An asparagine wedged between an aspartate and an arginine, where a loop runs into a helix, is the landmark of this site on the biofilm growth-associated repressor. The binder was an antibody Fv, varied one substitution at a time.

Target sequence: MRLGFHRGRAPSPPADDAPLPPEPPAPVPQDELDRIVQSAADASAFLKAISHEGRLLILCHLSSGEKSVTELEDLLSARQAAVSQQLSRLRTEGLVTPRREGKAIYYRLTDNRAIRILDTVYELFCRCG

Starting Fv: VH: QVQLVQSGAEVKKPGSSVKVSCKASGYTFTKYYMSWVRQAPGQGLEWIGGIIPRFGGTNYNAKFQGRVTITVDKSTTTAYMELSSLRSEDTAVYFCARGGEKEPILGFAVWGQGTTVTVSS VL: DIQMTQSPSSLSASVGDRVTITCKASQSVYNDLAWYQQKPGKAPKFLIYAADTLESGVPDRFSGSGSGTDFTLTISSLQPEDFATYFCQQYFKLPGTFGQGTKLEIK

Backbone model:
Amino acid sequence: MRLGFHRGRAPSPPADDAPLPPEPPAPVPQDELDRIVQSAADASAFLKAISHEGRLLILCHLSSGEKSVTELEDLLSARQAAVSQQLSRLRTEGLVTPRREGKAIYYRLTDNRAIRILDTVYELFCRCG
Amino acid sequence: QVQLVQSGAEVKKPGSSVKVSCKASGYTFTKYYMSWVRQAPGQGLEWIGGIIPRFGGTNYNAKFQGRVTITVDKSTTTAYMELSSLRSEDTAVYFCARGGEKEPILGFAVWGQGTTVTVSS
Amino acid sequence: DIQMTQSPSSLSASVGDRVTITCKASQSVYNDLAWYQQKPGKAPKFLIYAADTLESGVPDRFSGSGSGTDFTLTISSLQPEDFATYFCQQYFKLPGTFGQGTKLEIK
């Protein structure tokens, strides 16, 4: 994911080496501005998809391997209907993919960005799990 | 120096298994996804699967599901790929590959030297 | 899985020529597209990521463009060391899939 957030921000002065501030960026052409706005919309949709506690926990468990709905129910101490609803939302957003094996359906992480965010969340909030 | 050093060439009979190792050095092993990619003679690149080293979660290309196992040993910073029930069409060069600083999962910035696996009767 | 289709499968060109290779994804991958160069007997070399950003150390005669489903690798002035096979790869979703490759032969 590329975000235009780096453009238009006032630069911070360097702590140890204080050169003249950089010039402000040139005005962004309209077509480039449209791409920046679309990137922000895409990022917002992605963050909304993972911001729910139940969905975040599902993604965390899937980071250790694919899991069936039954396995996720056990890990989350949650009813099958609730887990299935959250998995359906994650699937619609493209964050997980089902695989059928016999009568069981296994879900796995498929979104590169979700894997990156989960690793970052681990670094920032939880070395203890 | 960031390096991925793979085990040596293997000659195998059909029906057997092969386990290829990939020793990583020069970086924080758990920070990057490790993938395995193969290339049959005269053919293109085919992603086999990969592993999140910190958590152990694997993803496999459906073509190899059931025949491939990817593991890591964090204490030796080594990844392994084991392919079972070998067939002659599994003859290929097998590469391990790591993501880059900007694309740490699947933008394969660092590659091992390759391990030639030959399956013949 | 997201299918990646390269065109052409091979081409011949002379030193100094401008060369264009295309890659089409079966669904949008946004700009999560990489290009690799592979010489015979060697591992692939990472050239471009994010569709248009050159990896450090890659000569600026290489450029990438495109977004969504249609992507292009361009070599502006072909050099003898550019003889290789080129692959695109999407990394938007697992499995990260490759195009079938384009073999570039120097006349």

All structures and outcomes here came from computational prediction, so real binding may differ. Numbering runs sequentially along each chain and follows no antibody scheme.

## Light-chain L94N

The light-chain L94N variant's predicted affinity for the target decreased. This CDR-L3 substitution traded a hydrophobic side chain for a polar amide of similar size. Neither the starting Fv nor the variant could be placed reliably on the target, so no particular contact could be blamed.

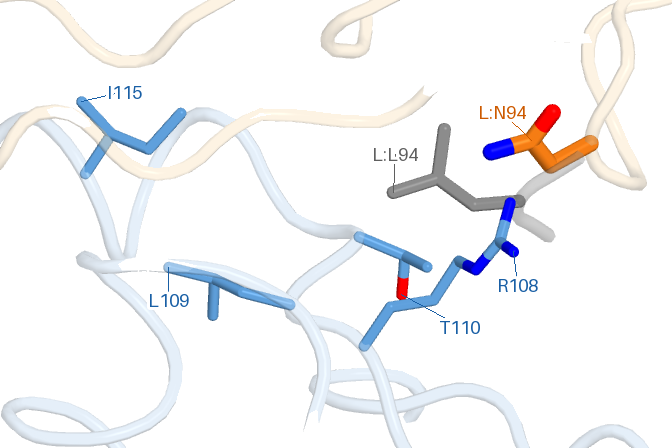
Light-chain L94N, with the old side chain in gray, the new one in orange and target Arg108, Leu109, Thr110 and Ile115 in blue. In every panel, a dashed line is a polar contact in that particular model; the text follows the consensus of the predictions, so the two can differ.

## Heavy-chain K102W

The heavy-chain K102W variant, set against the starting Fv, was modelled as a weaker binder. A flexible, positive side chain between two glutamates in CDR-H3 became a bulky aromatic one. Either the lost charge or the added bulk could have mattered, but the binding geometry was uncertain before and after.

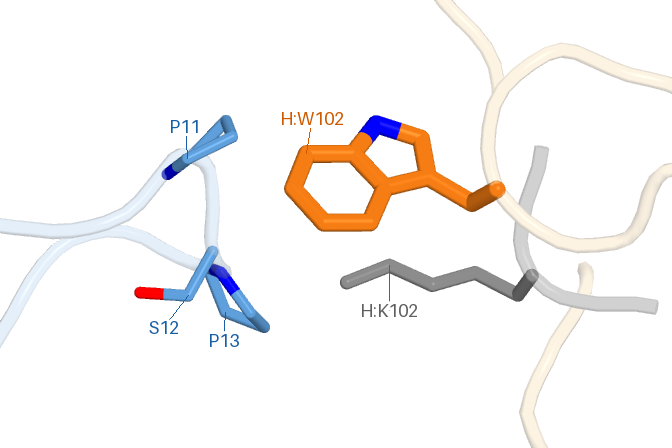
Heavy-chain K102W, shown with target Pro11, Ser12 and Pro13.

## Light-chain Y91T

With the starting Fv still the baseline, light-chain Y91T lowered the computed affinity. Threonine kept a hydroxyl at this CDR-L3 position while giving up the ring and most of its reach. Lost aromatic packing was a possible cause, though there was no trustworthy complex to check it against.

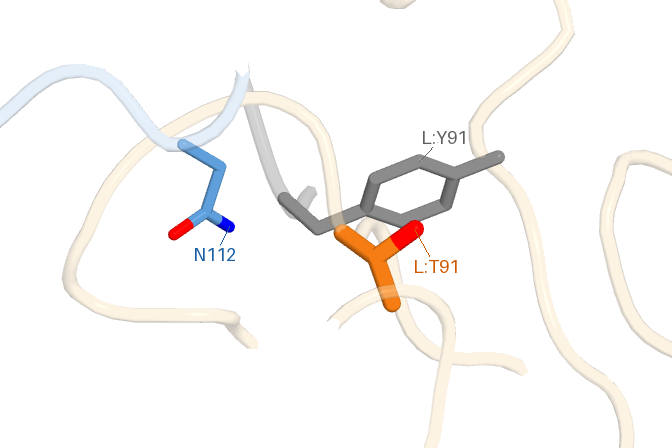
Light-chain Y91T, shown with target Asn112.

## Light-chain Y91R

Light-chain Y91R was flagged in the prediction as probably looser than the best design so far. Arginine offered plenty of reach and a positive charge, which suggested that length alone could not replace the tyrosine. The Fv's position on the target remained unsettled.

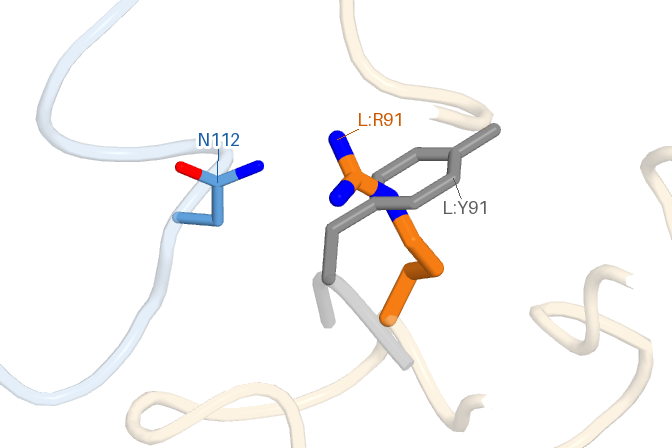
Light-chain Y91R, with target Asn112 drawn.

## Heavy-chain K102E

Were the binder to take on heavy-chain K102E, the expected result would be weaker binding. The charge reversal put three glutamates in a row in CDR-H3. No dependable contacts emerged, but both glutamate and tryptophan had removed a positive charge, hinting that it was useful here.

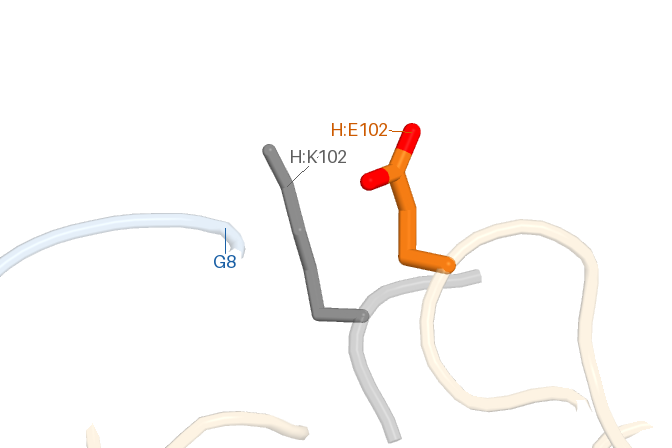
Heavy-chain K102E, shown with target Gly8.

## Light-chain Y91E

When light-chain Y91E went in, what we saw was looser predicted binding, again without a well-defined complex. Small polar, positive and negative replacements had now all ranked below tyrosine. The simplest inference was that its ring mattered, perhaps by supporting the shape of the loop.

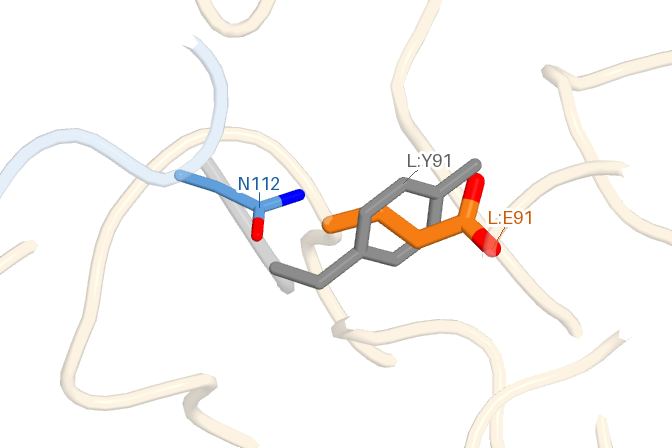
Light-chain Y91E, together with target Asn112.

## Light-chain K93E

The light-chain K93E variant's computed affinity fell. This reversed a charge in CDR-L3, which would be costly if the lysine faced an acidic part of the target. With neither version docked convincingly, this comparison alone could not establish that.

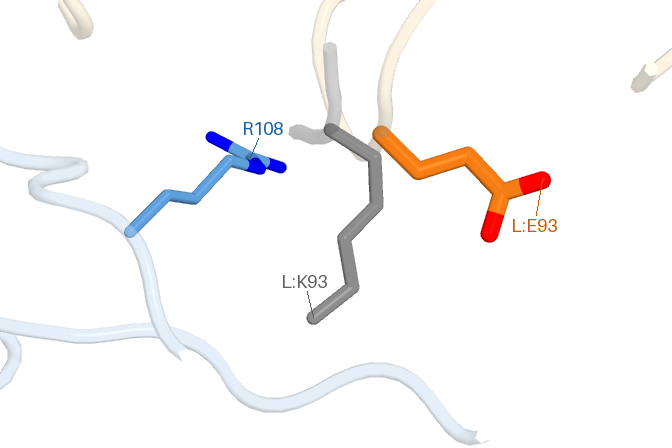
Light-chain K93E with target Arg108, the old binder laid onto the new pose.

## Light-chain A50T

The light-chain A50T variant, set against the best design so far, was predicted to be a roughly equivalent binder. The alanine in CDR-L2 had no assignable contacts, and the threonine found no consistent partner on the target. A slightly larger, more polar side chain seemed tolerated, but it was not carried forward.

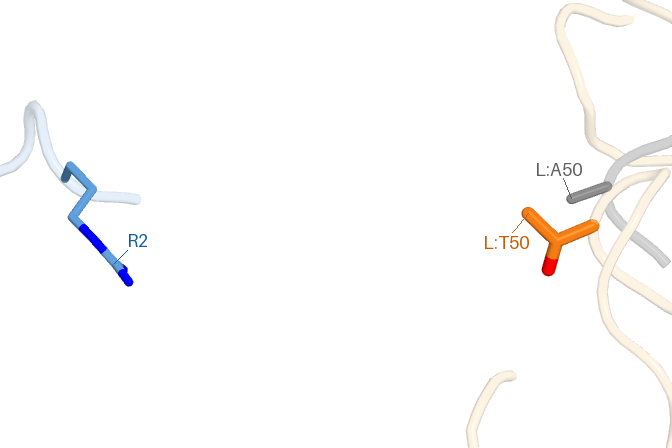
Light-chain A50T, shown with target Arg2.

## Heavy-chain F55Y

Relative to the starting Fv, heavy-chain F55Y lowered the modelled affinity. The only addition was a hydroxyl on a CDR-H2 ring. Burying that group without a hydrogen-bond partner is generally unfavorable, although both complexes were too uncertain to show whether that happened.

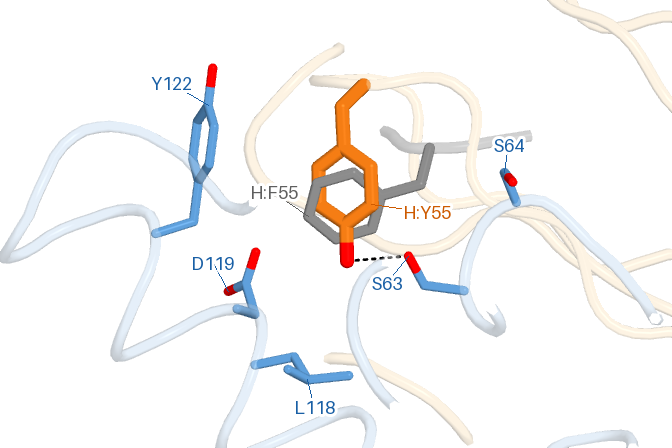
Heavy-chain F55Y, shown with target Ser63, Ser64, Leu118, Asp119 and Tyr122.

## Heavy-chain G57V

Heavy-chain G57V came out of the calculation as probably looser than the best design so far. Glycine allows backbone angles that branched valine handles poorly, so the substitution may have strained CDR-H2. There were no credible contacts to compare.

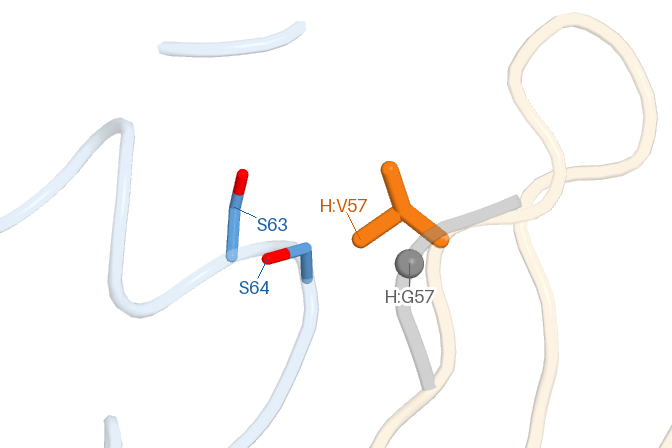
Heavy-chain G57V with target Ser63 and Ser64, the old binder overlaid on the new pose.

## Heavy-chain G57H

Had the binder taken on heavy-chain G57H, the predicted result would have been reduced binding. Its placement on the target was again unclear. Histidine and valine have little in common, so the shared problem was plausibly the loss of glycine's flexibility or small size. The starting Fv remained the best design so far.

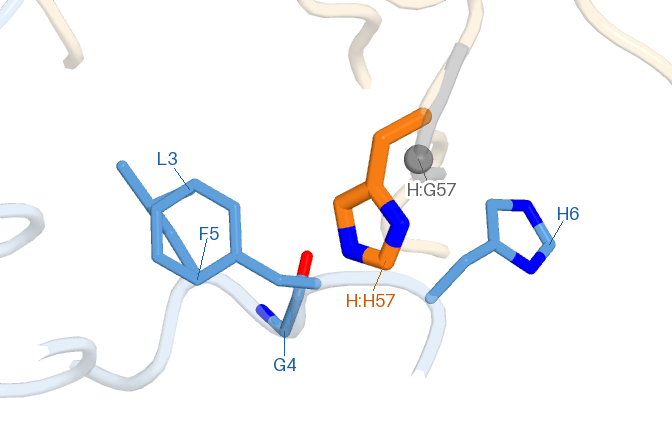
Heavy-chain G57H with target Leu3, Gly4, Phe5 and His6, the old binder laid onto the new pose.

## Light-chain F92R

On introducing light-chain F92R, we saw tighter predicted binding. With phenylalanine at this CDR-L3 position the Fv had lacked a settled orientation, whereas with arginine it had one, including a backbone-to-backbone hydrogen bond from light-chain Arg92 to target Asn112, the landmark asparagine.

The contacts explained this only partly. A backbone bond does not require arginine, and the new positive charge lay close to target Arg113, which should repel it. One possibility was that a flexible, polar side chain suited this polar surface better than a hydrophobic ring and let the backbones meet. The substitution was carried forward.

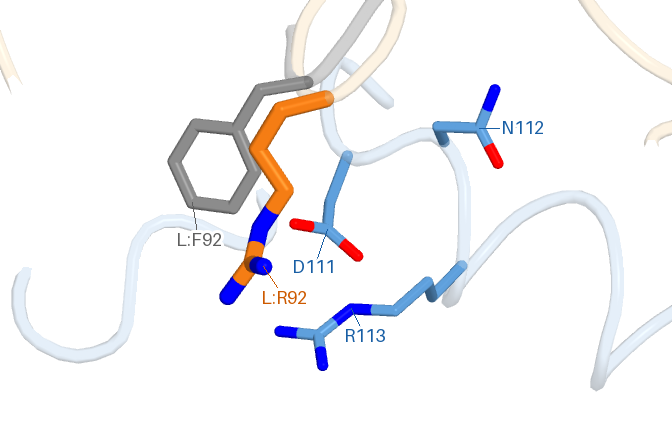
Light-chain F92R, shown with target Asp111, Asn112 and Arg113.

## Light-chain K93Y

The light-chain K93Y variant's predicted affinity was maintained at about the level of the F92R design. The lysine had formed a salt bridge with target Asp111 and a hydrogen bond to the backbone of target Gly94. Tyrosine only grazed those residues and target Thr110.

Next door, however, light-chain Leu94 gained a backbone hydrogen bond to target Thr110, which may have offset the losses. The lysine's acidic partner also suggested why glutamate had fared worse in the starting background: a neutral residue merely forfeits the attraction, while a negative one adds repulsion. Lysine stayed.

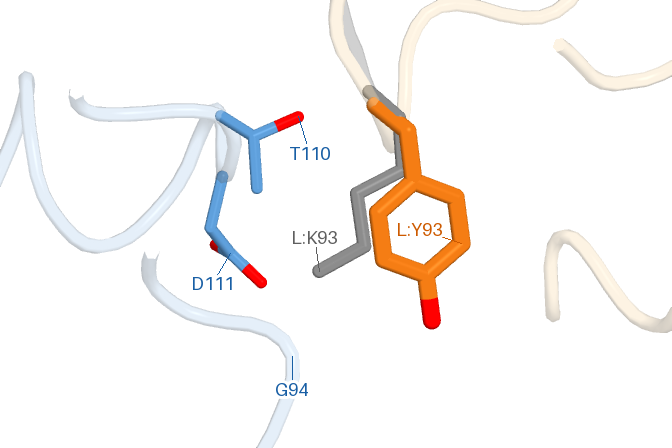
Light-chain K93Y, shown with target Gly94, Thr110 and Asp111.

## Light-chain G96L

The light-chain G96L variant, set against the F92R design, was a stronger binder in the model. Neither glycine nor leucine at this CDR-L3 position kept up any contact with the target, and the contact changes appeared in the heavy chain.

Target Glu123 switched its salt bridge from heavy-chain Arg54 to heavy-chain Lys102. Heavy-chain Leu106 settled against target Asn112 and Ile115, while heavy-chain Ile105 left target Asn112 and heavy-chain Pro104 left target Arg116. The end of CDR-L3 usually lies where the two variable domains meet, so the leucine may have filled space there and nudged CDR-H3 into a better fit. It was kept alongside F92R.

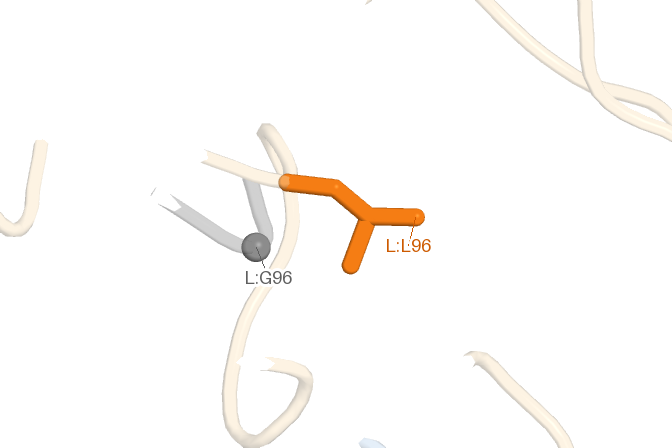
Light-chain G96L, with no target residue close enough to be drawn.

## Heavy-chain I105E

With the F92R and G96L design as the baseline, heavy-chain I105E lowered predicted affinity sharply. The CDR-H3 isoleucine had rested against target Ile115 and Arg116, and with glutamate the Fv no longer had a reliable placement at all.

An acid next to an arginine can look attractive on paper. Here, though, the target's isoleucine and the aliphatic stem of its arginine probably formed a hydrophobic patch, where a carboxylate would pay heavily for shedding water. Isoleucine was retained.

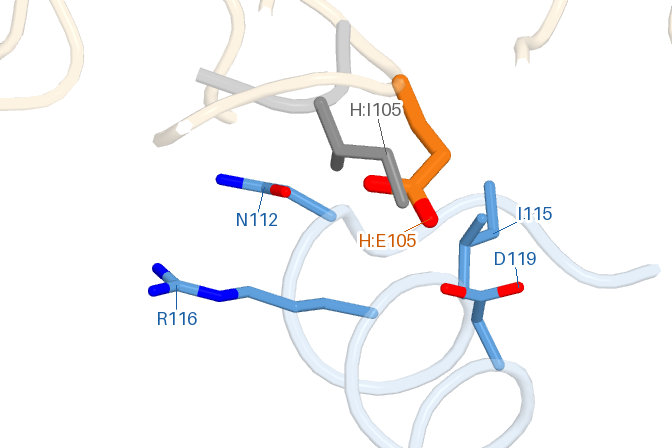
Heavy-chain I105E with target Asn112, Ile115, Arg116 and Asp119, the variant laid onto the earlier design's pose.

## Heavy-chain P53V

Heavy-chain P53V was flagged by the prediction as probably tighter than the best design so far. Neither proline nor valine engaged the target consistently, so direct contacts did not explain the gain. Releasing proline's backbone constraint may have helped the neighboring CDR-H2 residues sit more comfortably. The valine was kept.

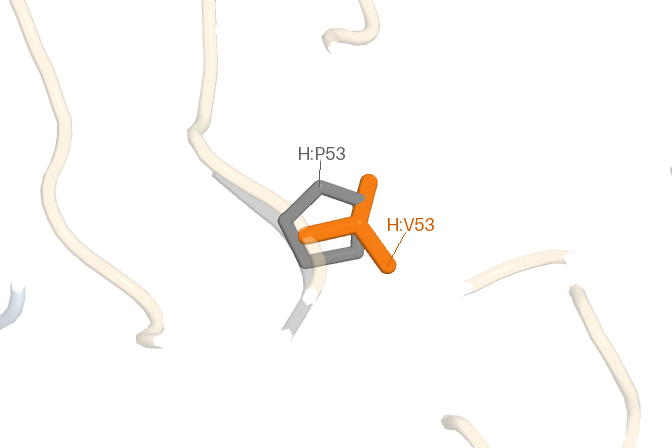
Heavy-chain P53V, the old binder laid onto the new pose, with no target residue near enough to draw.

## What this target wants

The best design overall combined light-chain F92R and G96L with heavy-chain P53V. It ranked far above the start in predicted binding, although confidence in its modelled interface was only moderate.

Final Fv: VH: QVQLVQSGAEVKKPGSSVKVSCKASGYTFTKYYMSWVRQAPGQGLEWIGGIIVRFGGTNYNAKFQGRVTITVDKSTTTAYMELSSLRSEDTAVYFCARGGEKEPILGFAVWGQGTTVTVSS VL: DIQMTQSPSSLSASVGDRVTITCKASQSVYNDLAWYQQKPGKAPKFLIYAADTLESGVPDRFSGSGSGTDFTLTISSLQPEDFATYFCQQYRKLPLTFGQGTKLEIK

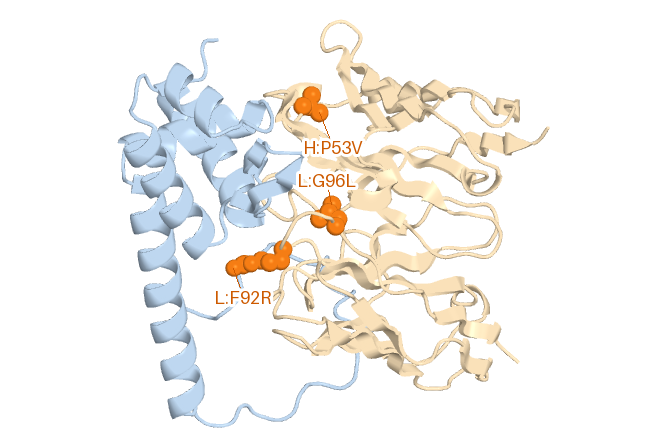
The whole final complex, with the target in pale blue, the binder in pale orange and the side chains that differ from the start as orange spheres.

The predictions favor hydrophobic side chains against the target helix, with heavy-chain Ile105 on target Ile115 and Arg116, and heavy-chain Leu106 on target Asn112 and Ile115. Heavy-chain Ile52 and Phe55 extended that patch, reaching target Ile115 and Tyr122 respectively, and both touched target Ser63.

Around the patch they favor complementary charges. Heavy-chain Lys102 paired with target Asp119 and Glu123, heavy-chain Arg54 with target Asp119, and heavy-chain Glu103 with target Arg116. Light-chain Lys93 paired with target Asp111, though tyrosine served about as well. Of these hydrophobic and charged residues, heavy-chain Ile52, Arg54, Glu103 and Leu106 were never varied, so their roles rest on the modelled structure alone.

Loop shape appears to count too. Light-chain Arg92 and Leu94 made backbone-to-backbone hydrogen bonds with target Asn112 and Thr110 respectively, as heavy-chain Gly57 did with target Ser63. Light-chain Leu96 and heavy-chain Val53 were favored without any lasting contact of their own.

Above all, the predictions argue against an acid at heavy-chain position 105. They also disfavor an acid at light-chain 93, asparagine at light-chain 94 and an added hydroxyl at heavy-chain 55, and they favor keeping light-chain Tyr91 aromatic, heavy-chain Lys102 positive and heavy-chain Gly57 free of a side chain.